# Designing a nanobody against a Methanoculleus HIT protein

The target is a histidine triad (HIT) protein from Methanoculleus, or possibly one domain of it. The site spans a helix and the neighbouring strands and loops.

Target sequence: MFGSPHLMFGARLRTNRPGHLLIIPYRHVADFFDATDAELAALLALVREAKTLLDDRFHPDGYNIGVNVRKAAGQTVMHLHLHVIPRYAGDVKDPRGGVRGAVPEKRVY

Starting nanobody: EVQLVESGGGLVQPGGSLRLSCAASDYSDSILGIGWYRQAPGKGREFVAAIFRSGKKYYADSVKGRFTISRDNSKNTVYLQMNSLRAEDTAVYYCAAMMITSSWPDYWGQGTQVTVSS

All structures and binding changes described here come from computation, not laboratory measurement. Numbering is sequential along each chain and follows no antibody scheme. Mutations are always in the binder, and target residues are labelled as such.

Initially, CDR2 lies along the target helix from A45 to L53, I100 in CDR3 meets target L53, and framework F47 rests on target L7.

## 1. M99R and S102Y

Both mutations replace CDR3 residues that have no steady target contact. With them in place, predicted binding is stronger than for the starting design, and both carry forward.

Y102 lies against target L13, R14 and T15, while R99 only grazes target A11. The binder also repositions, bringing L32 and M98 onto the helix. The added aromatic surface plausibly helps, though neither mutation is tested alone.

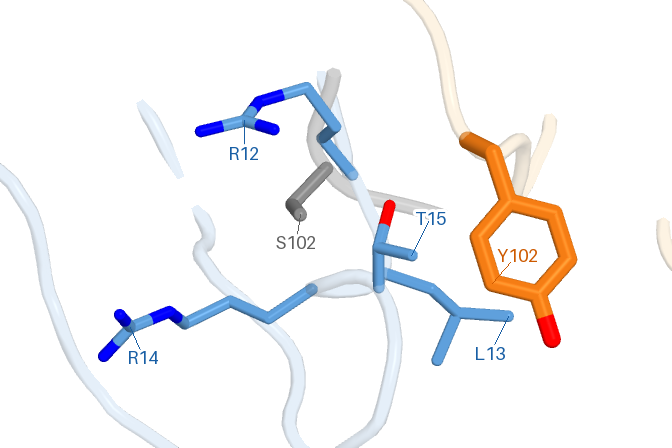
S102Y beside target R12 to T15, with the old binder overlaid on the new pose, the old side chain gray, the new one orange and target residues blue. In every panel, a dashed line is a polar contact in that particular model; only those that persist from model to model count as bonds in the text.

## 2. F52M, I100R and Y102R

F52 in CDR2 covers target A45, L46 and E49. I100 sits among target L13, L21 and L53, and Y102 lies along target L13 to T15. The modelled interaction loses much of its strength against the best design so far.

No reliable binding arrangement emerges. A charged arginine among leucines is a likely problem, but the other mutations may contribute.

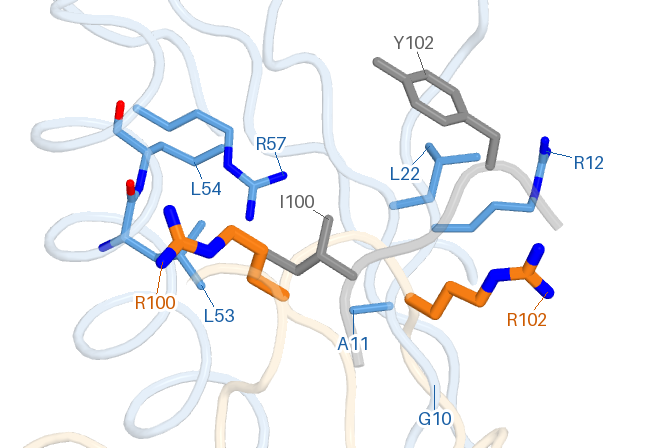
I100R and Y102R overlaid on the earlier design's pose, near target R12, L22, L53 and R57.

## 3. Y58W, T101S and P105T

Y58 in CDR2 brushes target A45. In CDR3, T101 makes a backbone-to-backbone hydrogen bond with target L13, and P105 has no steady contact. On this prediction, the mutations make binding stronger, and all three are kept.

W58 spreads across target L7, A41, A42 and A45, where the small alanines probably leave room for a broad ring. S101 preserves the backbone bond, and T105 stays clear of the target. Tryptophan is the likeliest contributor, although it is not isolated.

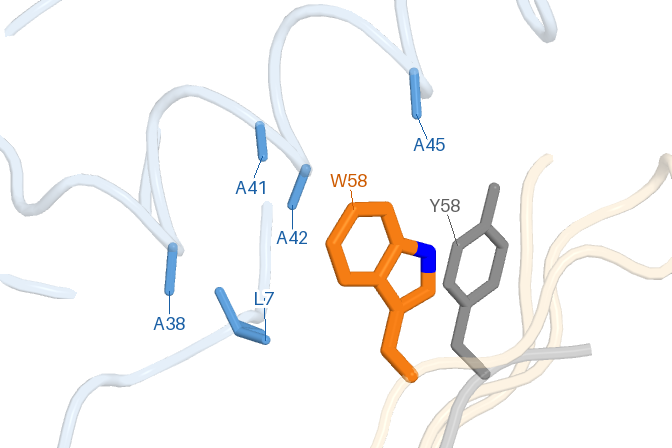
Y58W with target L7, A38, A41, A42 and A45.

## 4. W104F

W104 in CDR3 covers the target strand residues G10, A11, R12 and I24. Relative to the best design so far, phenylalanine weakens the predicted association.

F104 keeps most of these contacts but loses target A11. CDR2 also gives up some packing, despite a new salt bridge from binder R53 to target D56. The larger indole appears to cover this strand surface better.

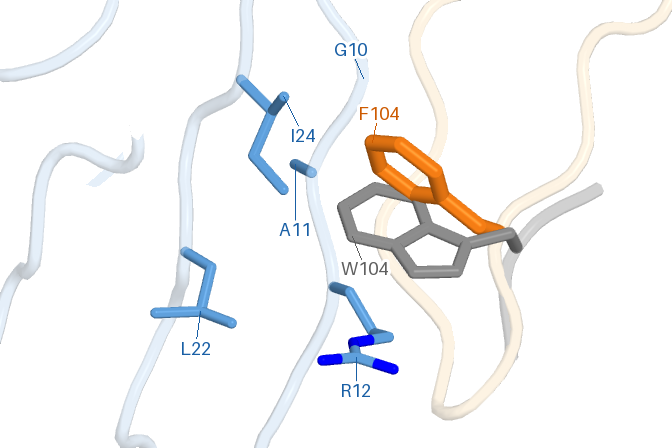
W104F with target G10, A11, R12, L22 and I24.

## 5. S30N, W58Y and Y102L

S30 in CDR1 lightly contacts target L53 and R57, W58 covers target L7 and the helix alanines, and Y102 lines target L13 to T15. This variant's modelled grip is looser than before.

N30 hydrogen-bonds to target R57, but Y58 only brushes target A45, L102 only brushes target R12, and the binder moves. The new polar contact apparently cannot offset the lost aromatic packing.

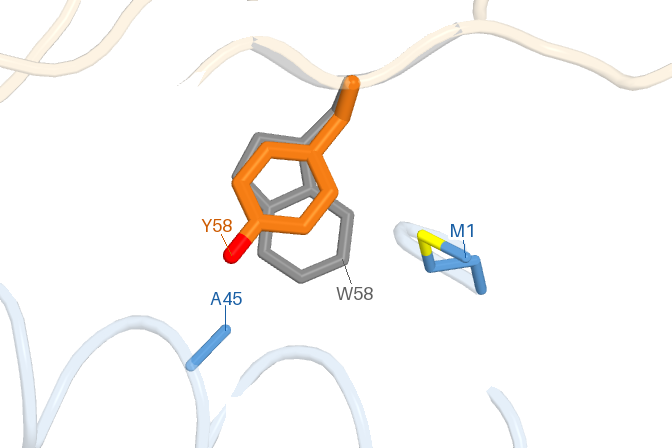
W58Y with target M1 and A45, with the old binder overlaid on the new pose.

## 6. F52L, S101G and Y102S

F52 rests on the target helix, S101 bonds to the backbone of target L13, and Y102 covers target L13 to T15. The predicted result is poorer binding.

L52 contacts target L7 and E49 but leaves A45 and L46, and S102 makes only marginal contact. G101 retains the backbone bond, which needs no side chain. Removing both rings is the probable cost, though glycine may also loosen the loop.

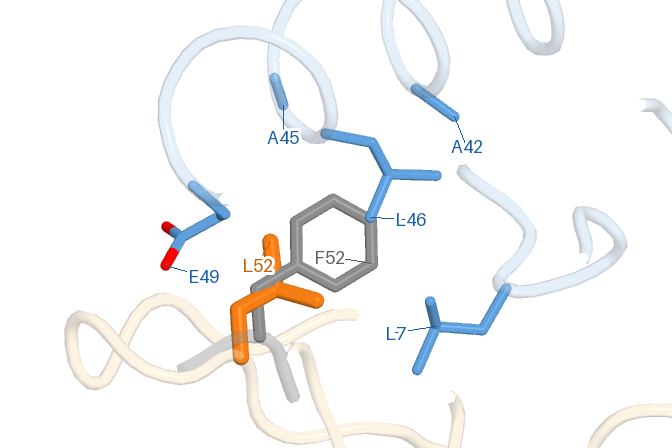
F52L with target L7, A42, A45, L46 and E49.

## 7. S101D

S101 meets target L13 through its backbone. With aspartate in its place, computed binding is weaker than for the best design so far.

The backbone bond survives. Elsewhere, binder R53 pairs with target D56, while binder K56 and W108 lose contact with target A45 and M8. The local contacts do not explain the decline, though an unpartnered charge near the interface may be costly.

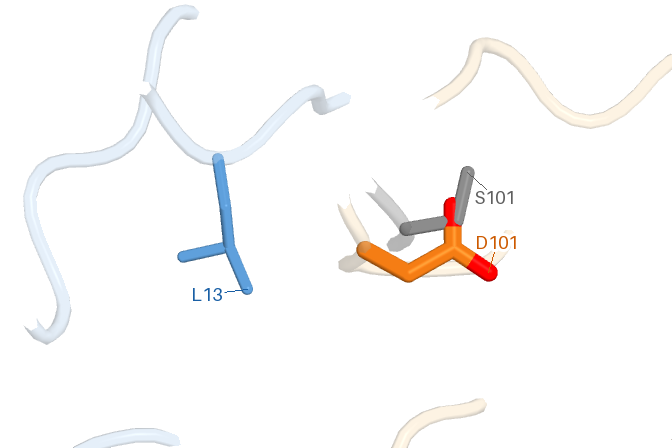
S101D with target L13.

## 8. S30E, F52V and Y102Q

S30 lies at the edge of target L53 and R57, F52 covers target A45, L46 and E49, and Y102 covers target L13 to T15. The variant's predicted interaction loses strength against the best design so far.

E30 forms a salt bridge with target R57. However, V52 retains only target E49, and Q102 merely skims its surroundings. Again, the loss of aromatic surface seems to outweigh a polar gain.

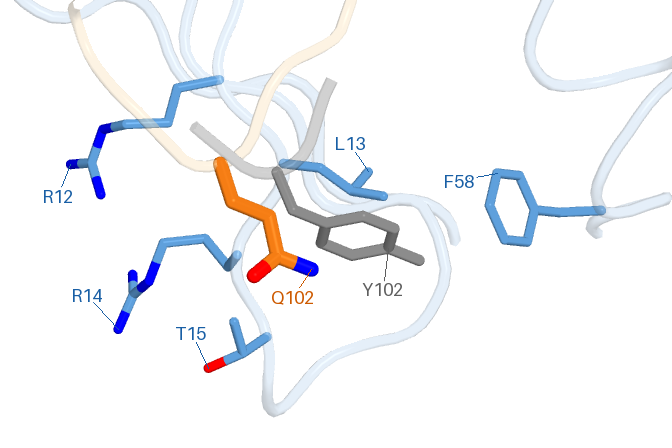
Y102Q with target R12 to T15 and F58.

## 9. S30D, M98L and I100V

S30 grazes target L53 and R57, M98 in CDR3 touches target L46, and I100 sits among target L13, L21 and L53. Together, the mutations are expected to make binding stronger, and this becomes the best design so far.

D30 forms a salt bridge with target R57. L98 adds target F9, G10 and A11, linking strand and helix, while V100 keeps the leucine contacts. Binder R53 gains hydrogen bonds to target E49 and T52 and a salt bridge to target D56. Closer packing and matched charges could both contribute.

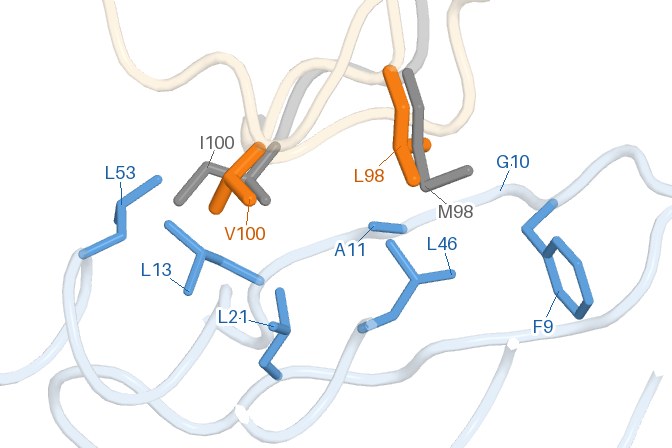
I100V and M98L with target F9 to A11, L13, L21, L46 and L53.

## 10. V100L, S101W and W104S

V100 occupies the target's leucine cluster, S101 bonds to target L13, and W104 covers target G10 to R12, L22 and I24. These mutations greatly weaken the predicted association.

The variant has no dependable modelled placement. Losing the indole at 104 while adding bulk at 100 and 101 may disrupt the fit of CDR3.

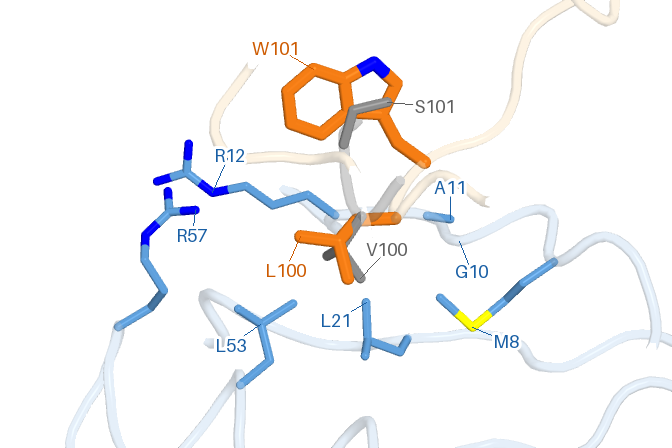
V100L and S101W near target M8, G10 to R12, L21, L53 and R57.

## 11. D29S and K56A

D29 in CDR1 has no steady contact, and K56 in CDR2 lightly touches target A45 and E49. The variant's computed grip is far looser than before.

Both new residues only skim the target. The binder changes position, and both framework Y37 and CDR2 R53 lose hydrogen bonds, to target L7 and E49 respectively. The mutated residues' own contacts do not explain so large an effect.

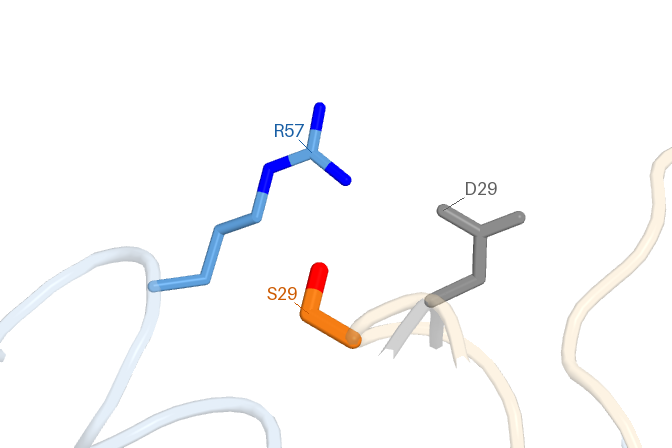
D29S with target R57, with the old binder overlaid on the new pose.

## 12. D29S and W104V

D29 sits away from the target, while W104 covers its strands. The prediction is for much poorer binding.

S29 hydrogen-bonds to target R57, but V104 only grazes target Y26, and binder L98 leaves target L46. This fits a need for a large ring at 104, although D29S may share responsibility.

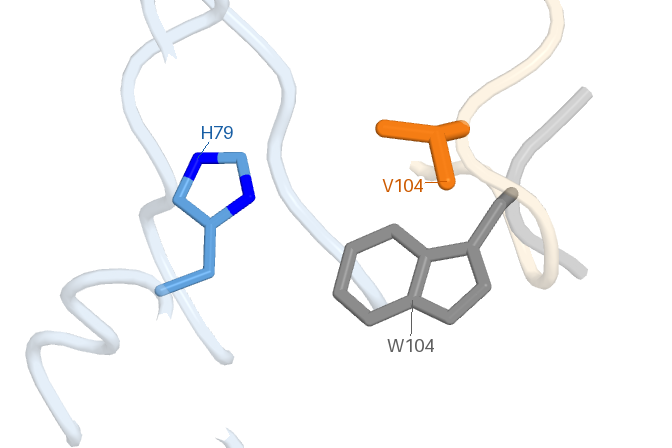
W104V with target H79, with the old binder overlaid on the new pose.

## 13. G33M

G33 in CDR1 makes no steady target contact. With methionine in place, predicted binding is stronger than for the best design so far, and the mutation is kept.

M33 only lightly touches target L46, which hardly explains the gain. It may fill spare space or steady the loop by replacing a flexible glycine.

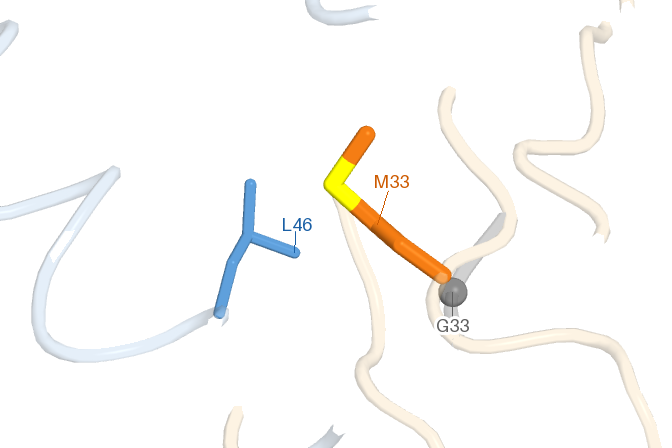
G33M with target L46.

## 14. S28T, D29S and K56A

S28 in CDR1 has no steady contact, D29 now brushes target L53, and K56 sits near the like-charged target R48. The modelled interaction keeps about the same strength, and the mutations are not adopted.

T28 stays clear, S29 brushes target L53, and A56 skims target E49. The large loss in variant 11 does not recur, so the effect of D29S with K56A appears to depend on the surrounding sequence.

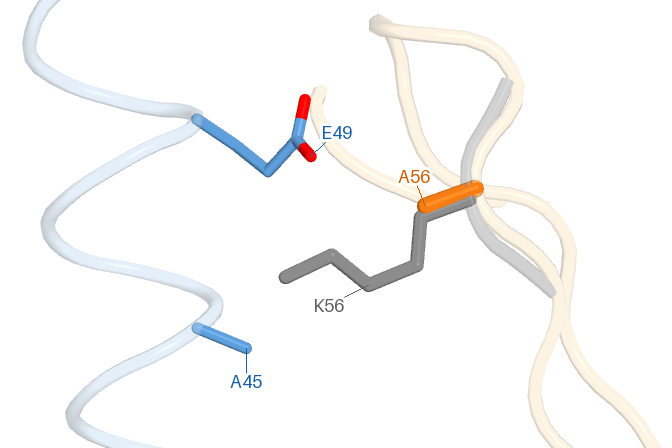
K56A with target A45 and E49.

## 15. M33I and R53T

M33 grazes target L46. R53 hydrogen-bonds to target E49 and T52, lies against target L53 and pairs with target D56. On this prediction, the mutations make binding much weaker.

I33 meets target M8 instead, and T53 only brushes target E49. Threonine lacks arginine's reach and charge, which probably matters, but the branched residue at 33 may also disturb packing.

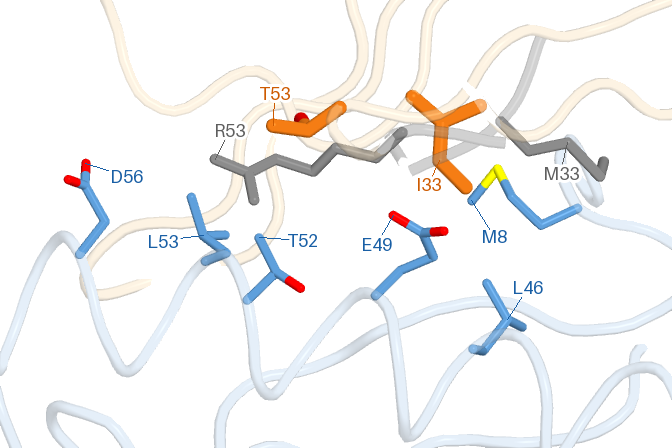
R53T and M33I with target M8, L46, E49, T52, L53 and D56.

## 16. L98F and Y102R

L98 links target F9 to A11 with target L46, and Y102 lines target L13 to T15. Relative to the best design so far, the mutations sharply weaken the computed association.

F98 moves to target M8, R102 finds no steady contact, and binder W104 loses much of its strand packing. Phenylalanine may be too bulky here, and arginine may be repelled by target R12 and R14.

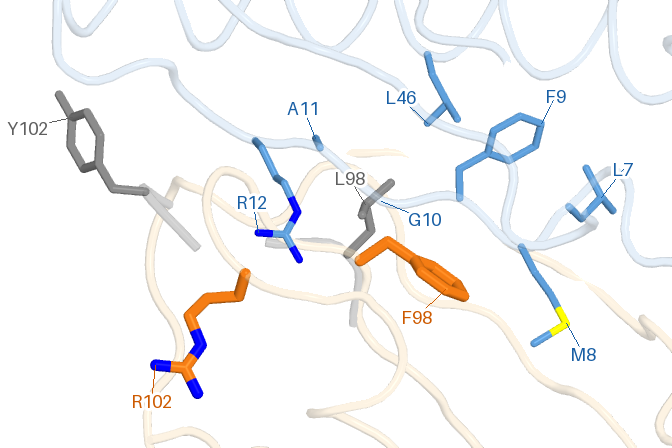
L98F and Y102R with target L7 to R12 and L46.

## 17. K56A

K56 lies close to target R48, another positive charge. The alanine variant's predicted grip is about as tight as before, so lysine stays.

A56 just reaches target E49. Removing the apparent repulsion brings no clear benefit, perhaps because water screens these charges.

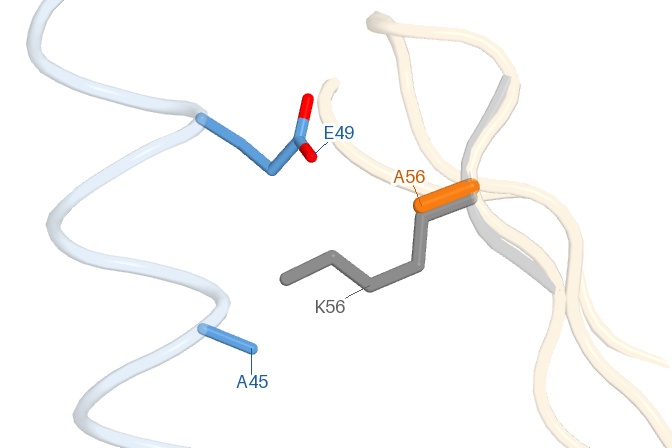
K56A with target A45 and E49.

## 18. L98K, Y102L and S103F

In CDR3, L98 contacts the target's strand and helix, Y102 covers target L13 to T15, and S103 skims target A11 and R12. The predicted result is far poorer binding.

K98 turns to target L7, L102 keeps only target L13, and F103 finds no steady partner. The binder moves, and Y37 and F47 lose their framework contacts. Placing a charge in the nonpolar space at 98 is one plausible cause.

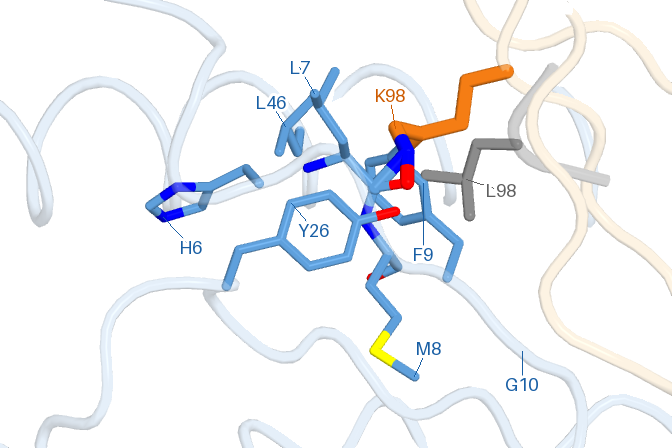
L98K with target H6 to G10, Y26 and L46.

## The resulting design

Variant 13 is the best overall, with a confidently modelled interface and much stronger predicted binding than the start. It carries S30D, G33M, Y58W, M98L, M99R, I100V, T101S, S102Y and P105T.

Final sequence: EVQLVESGGGLVQPGGSLRLSCAASDYSDDILMIGWYRQAPGKGREFVAAIFRSGKKWYADSVKGRFTISRDNSKNTVYLQMNSLRAEDTAVYYCAALRVSYSWTDYWGQGTQVTVSS

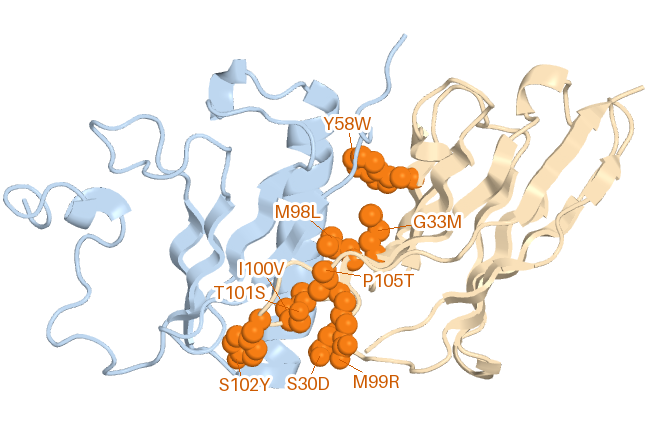
The whole final complex, with the target pale blue, the binder pale orange and side chains that differ from the start as orange spheres.

## What this target wants

The predictions favor broad aromatic coverage: W104 on the target strands, Y102 along target L13 to T15, and F52 and W58 on the helix. Between strand and helix, they favor aliphatic residues, with L98 against target L46 and V100 in the leucine cluster. M33 also helps, and framework Y37, F47 and W108 hold target L7 and M8.

At the polar edge, the favored design pairs binder D30 with target R57 and binder R53 with target D56. A small, neutral residue at 101 suits the backbone bond to target L13, while binder position 56 tolerates lysine or alanine in the final design.

The predictions argue against shrinking the aromatics, shortening R53, or placing charges at 98 and 100 to 102. Only W104F, S101D, G33M and K56A are tested singly, so the other preferences are inferred from combined mutations.